# Side-chain substitutions in a minibinder against a streptococcal LysR regulator

The site on this LysR-family transcriptional regulator from Streptococcus mixes aliphatic side chains with charged and polar groups. A binder must cover the nonpolar surface while compensating any polar group it takes out of water. Here the binder is a 63-residue design with two helices. All structures and binding outcomes are computed, and none is measured experimentally.

Target sequence: MDIRVLQYFVSIAEEKSISKAAQKRHITQPTLSRQMKDLEEELGTQLLHRGSREISLTEDGHYLYNRALEILSLVDKTTNNLVDKGPISGPIAIGAAEGRSIKTVIDQAKAFQEEFPNTRLDVTSGNADDIIEKINAGILDLGIVAREVNHEHFKSMALPSQEAWGVLLPKDHPLASQKSLQLKDLEPYPLIITNQKEGRNLFLERVGKKAKLAATFNLVYNASLMVESGMGVAITWPNLINTDSPTGPLTFIPLTDDLPDINLHLIWKRNSQQSRVVQSFLKFLKENL

Starting binder: MEEIIAAGYRRLNAAFREEVSIFKRSLARADGPGASQAAREAFDRGLMRAIERFIRYVREEQQ

Each variant is compared with the parent sequence, the best design up to that point. Residues belong to the binder unless assigned to the target.

## Y9->W

Y9, in helix 1, rests against target I3 and V75. Engineered into the parent sequence, Y9->W is predicted to loosen binding greatly. The variant cannot be placed reliably on the target, possibly because the larger indole does not fit, and Y9 stays.

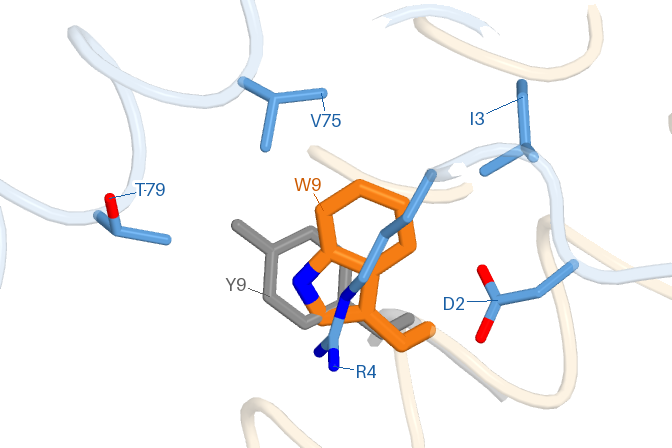
Y9->W near target I3 and V75, with the old side chain gray, the new one orange and target residues blue. Dashes in these pictures mark polar contacts in a single prediction; only those that persist from model to model count as bonds in the text.

## S36->R

S36, in helix 2, makes no lasting target contact. With S36->R, the binder is expected to rank above the parent sequence. The longer, cationic side chain forms a salt bridge with target D60, which probably explains the gain. Elsewhere, F23 meets target L43, R40 meets target Y63, and K24 hydrogen-bonds to the backbone of target E41, while D44 loses its hydrogen bond to target Y63. R36 is carried forward.

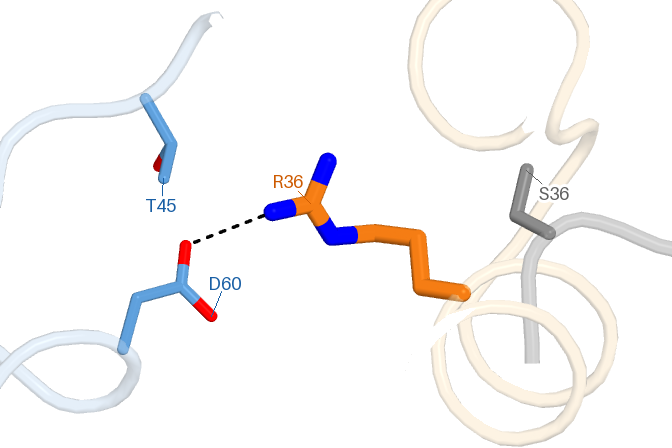
S36->R with target T45 and D60.

## N13->D

The binder is changed by N13->D in helix 1, where asparagine touches target D2 and hydrogen-bonds to the backbone of target I3. Severe impairment is predicted, with no dependable bound arrangement. Aspartate lacks the amide donor and would place negative charge beside target D2, and either effect could account for the loss. N13 stays.

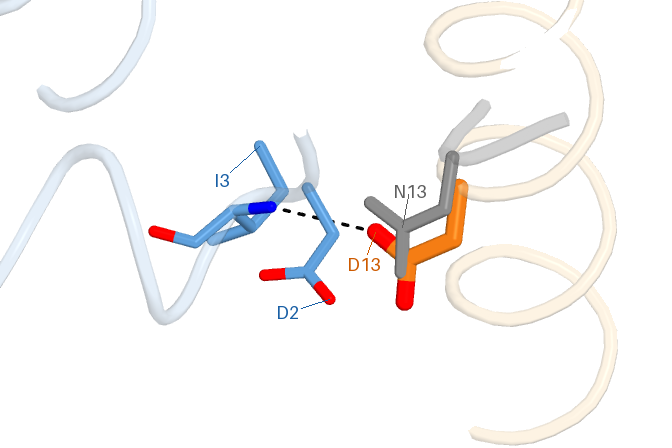
N13->D with target D2 and I3.

## D44->G

D44, in helix 2, forms a salt bridge with target R67. The variant bearing D44->G far outperforms the parent sequence in predicted binding. Glycine only grazes target Y63 and R67, while R36 gains a hydrogen bond to target T45. The carboxylate may have cost more in desolvation, or in repulsion from the target's acidic groups, than its salt bridge repaid. G44 is carried forward.

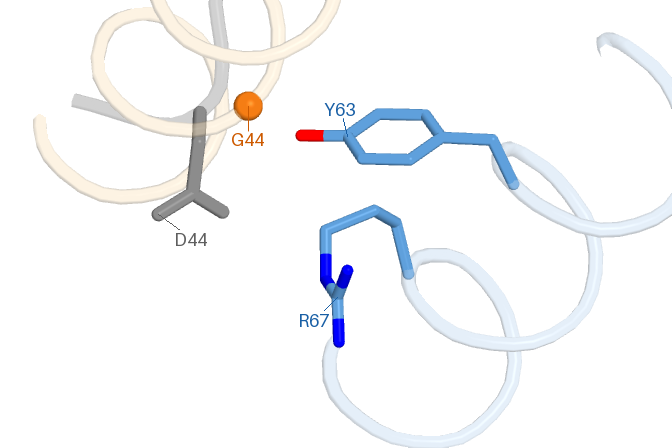
D44->G with target Y63 and R67.

## V20->Y

V20->Y replaces a helix 1 valine lying against target M1, E42 and L43. The variant is computed to underperform the parent sequence by a wide margin. No well-defined complex emerges, suggesting too little room for an aromatic ring, and the substitution is dropped.

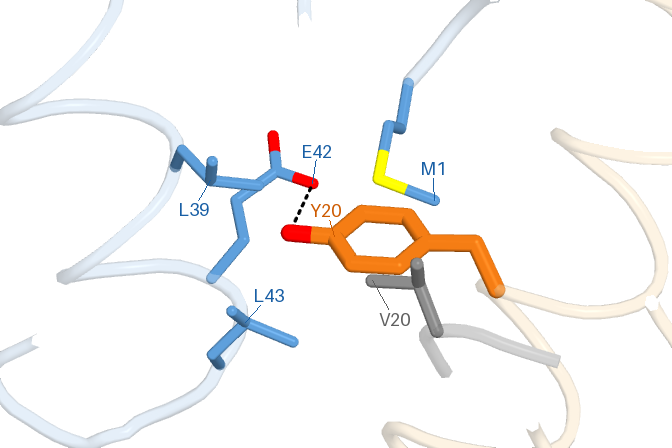
V20->Y with target M1, L39, E42 and L43.

## V20->A

V20->A shortens the same valine beside target M1, E42 and L43. Introduced into the parent sequence, it tightens predicted binding. Alanine touches only target E42, but F16 now reaches target L6 and F43 reaches target M1. A smaller residue may let these rings settle closer, consistent with the tyrosine result. A20 is carried forward.

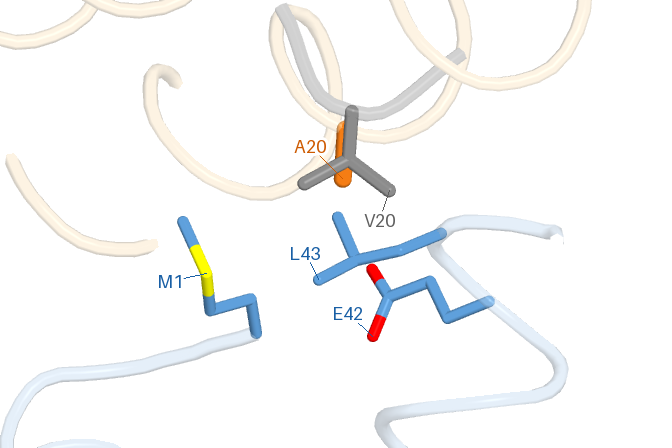
V20->A with target M1, E42 and L43.

## E18->R

E18, in helix 1, has no persistent partner on the target. With E18->R, predicted binding ranks alongside that of the parent sequence. Arginine finds no partner either, so the charge reversal probably lies outside the interface. E18 stays.

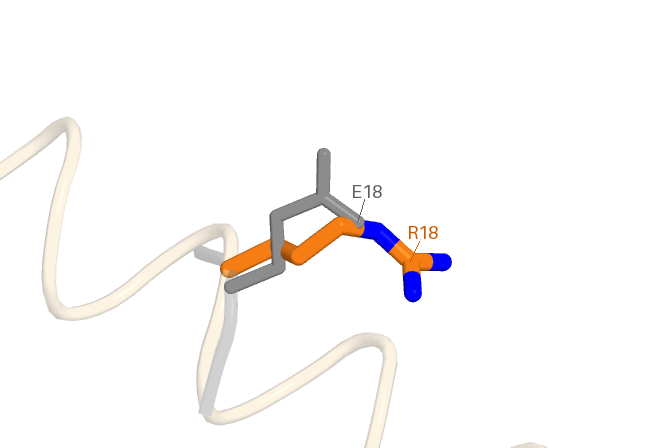
E18->R, with no target residue close enough to draw.

## R59->E

The binder is changed by R59->E at a helix 2 position without stable target contact. No net effect on binding is predicted. Glutamate brushes target Q273, apparently too lightly to matter, and is not adopted.

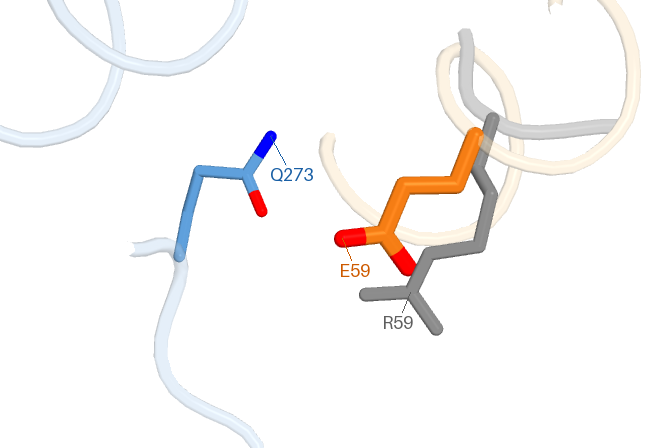
R59->E with target Q273.

## F16->I

F16, in helix 1, nestles among target M1, D2, I3, L6 and I71. The variant bearing F16->I is modelled to perform like the parent sequence. Isoleucine keeps only target M1 and D2, and L47 loses target M1. New contacts from A20 to target M1 and from F43 to target L64 may compensate. F16 is retained.

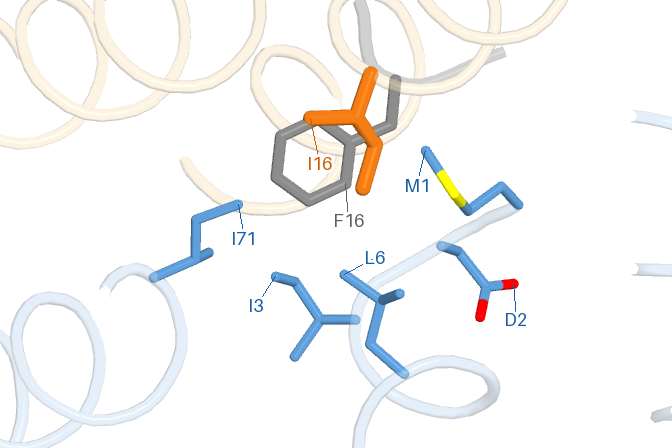
F16->I with target M1, D2, I3, L6 and I71.

## R59->T

R59->T puts a short polar residue in place of the unengaged helix 2 arginine. Predicted binding matches that of the parent sequence. Threonine skims target T78 and Q273, while V58 loses contact with target T78. As with glutamate, the position appears peripheral, and R59 stays.

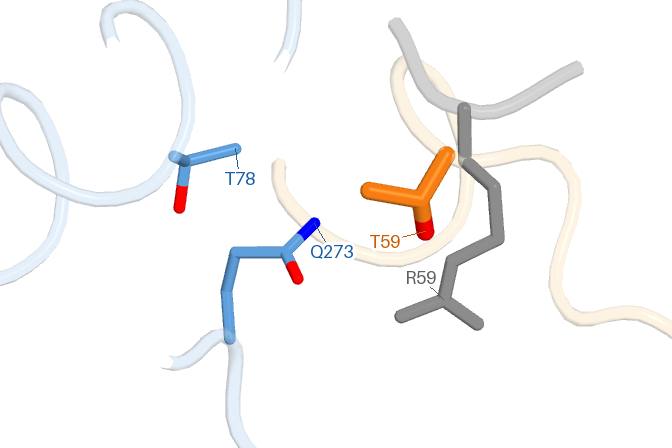
R59->T with target T78 and Q273.

## Q62->V

Q62, at the end of helix 2, lies against target L82. Engineered into the parent sequence, Q62->V preserves predicted binding. Valine keeps that contact, which suggests the amide is dispensable, but it is not carried forward.

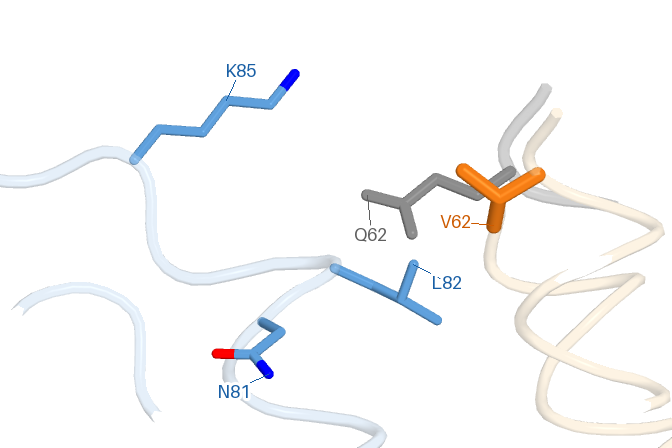
Q62->V with target N81, L82 and K85.

## F23->W + R40->E + F43->R

F23, in helix 1, touches target L43, and F43, in helix 2, touches target M1 and L43. R40, also in helix 2, forms salt bridges with target E59 and D60 and meets target Y63 through packing and a backbone hydrogen bond. With F23->W + R40->E + F43->R, the binder is expected to rank far below the parent sequence. Its placement becomes uncertain. Repulsion at E40, buried charge at R43 and crowding at W23 are all plausible, but their effects cannot be separated. None is kept.

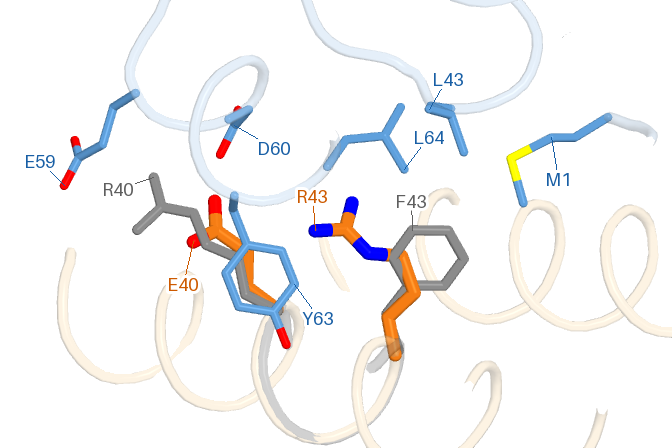
R40->E + F43->R near target M1, L43, E59, D60 and Y63, with the variant laid onto the earlier design's pose.

## V58->H

The binder is changed by V58->H in helix 2, where valine contacts target T78 and L82. Computed binding is essentially unchanged. Histidine keeps both contacts, although I5 loses target T79, so this position seems to accommodate a larger, more polar group. V58 stays.

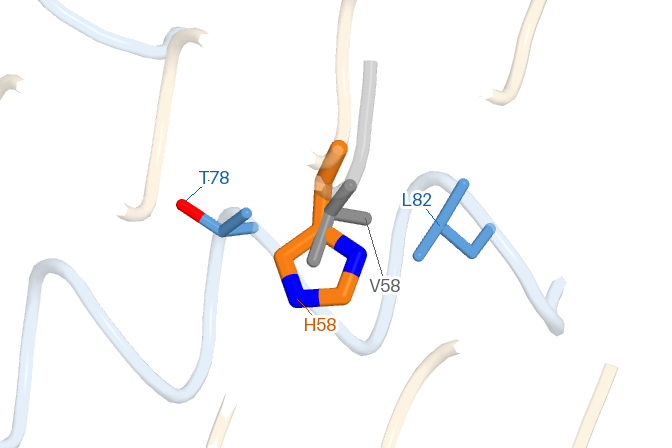
V58->H with target T78 and L82.

## M1->S + I51->T + Q62->S

Binder M1, in the N-terminal loop, and Q62 both touch target L82, while I51, in helix 2, contacts target I71 and L74. The variant bearing M1->S + I51->T + Q62->S is predicted to outperform the parent sequence. S1 only brushes target L82 and V83, T51 keeps target L74, and S62 keeps target L82. M48 gains contact with target L74. Smaller side chains may let helix 2 seat better, but no single substitution can be credited. All three are carried forward.

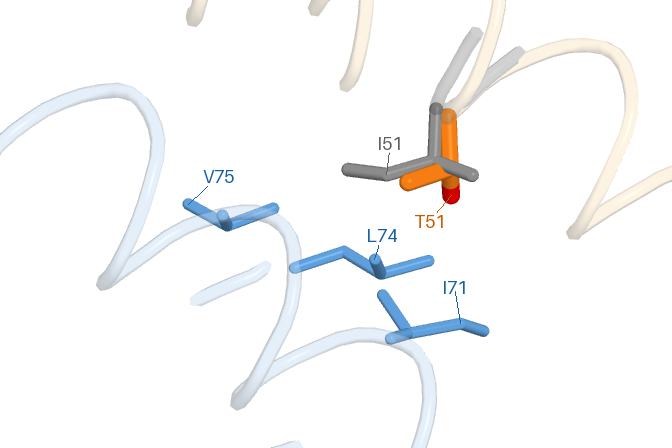
I51->T with target I71, L74 and V75.

## G44->M

G44->M adds a long, neutral side chain where glycine scarcely reaches target Y63 and R67. The variant is computed to perform like the parent sequence. Methionine lies against target Y63, L64 and R67. Q37 gains packing and a hydrogen bond with target Y63, and M48 reaches target R67, while R40 loses its backbone hydrogen bond to target Y63. This tolerance suggests that the earlier gain came from removing aspartate rather than from making space. G44 stays.

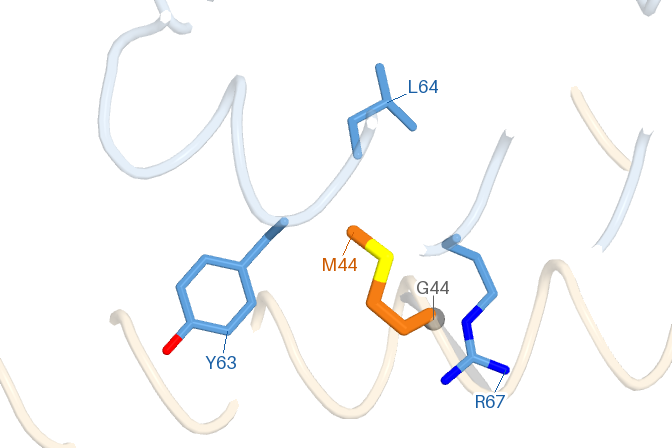
G44->M with target Y63, L64 and R67, with the old binder laid onto the new pose.

## E41->W

Binder E41, in helix 2, makes only glancing contact with target Y63. Introduced into the parent sequence, E41->W is predicted to preserve binding. Tryptophan engages that tyrosine no further, probably remaining exposed, and F16 loses contact with target I3. The substitution is not adopted.

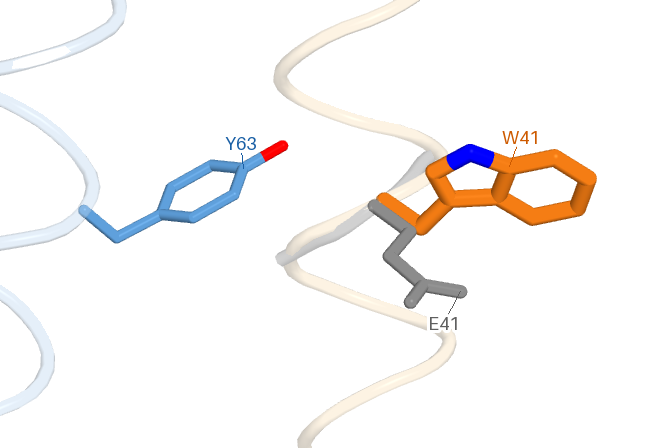
E41->W with target Y63.

## The resulting design and the target's preferences

The best design carries M1->S + V20->A + S36->R + D44->G + I51->T + Q62->S. Its predicted binding ranks far above that of the start, and its interface is modelled with confidence.

Final binder: SEEIIAAGYRRLNAAFREEASIFKRSLARADGPGARQAAREAFGRGLMRATERFIRYVREESQ

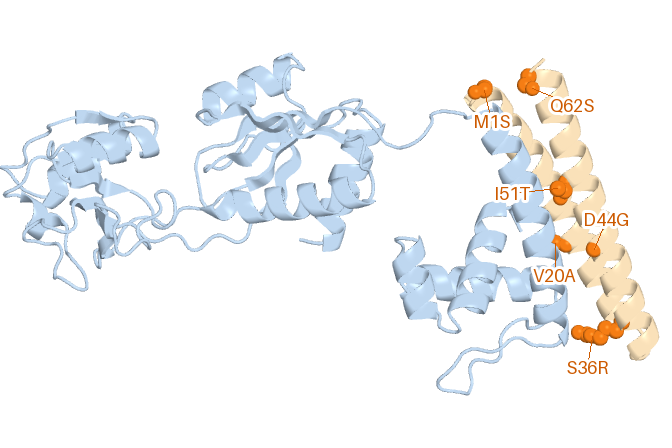
The whole final complex, with the target pale blue, the binder pale orange and side chains that differ from the start as orange spheres.

The predictions favor a largely nonpolar face. Y9 and F16 cover the region around target I3, F23 and F43 cover target L43, and I5, L47, M48, F54, I55 and V58 follow the target helix from E70 to L82. Polar contacts complete the interface: the neutral amide of N13 bonds to the target backbone, and arginines at 36 and 40 face the acidic patch formed by target E59 and D60.

They also favor a small residue at 20 and an uncharged one at 44, with small polar residues at 1, 51 and 62 supported only as a set. The substitutions tried alone at 16, 18, 41, 58, 59 and 62 make little predicted difference. The changes to avoid, by these predictions, are tryptophan at 9, tyrosine at 20, aspartate at 13 or 44, and the combination F23->W + R40->E + F43->R.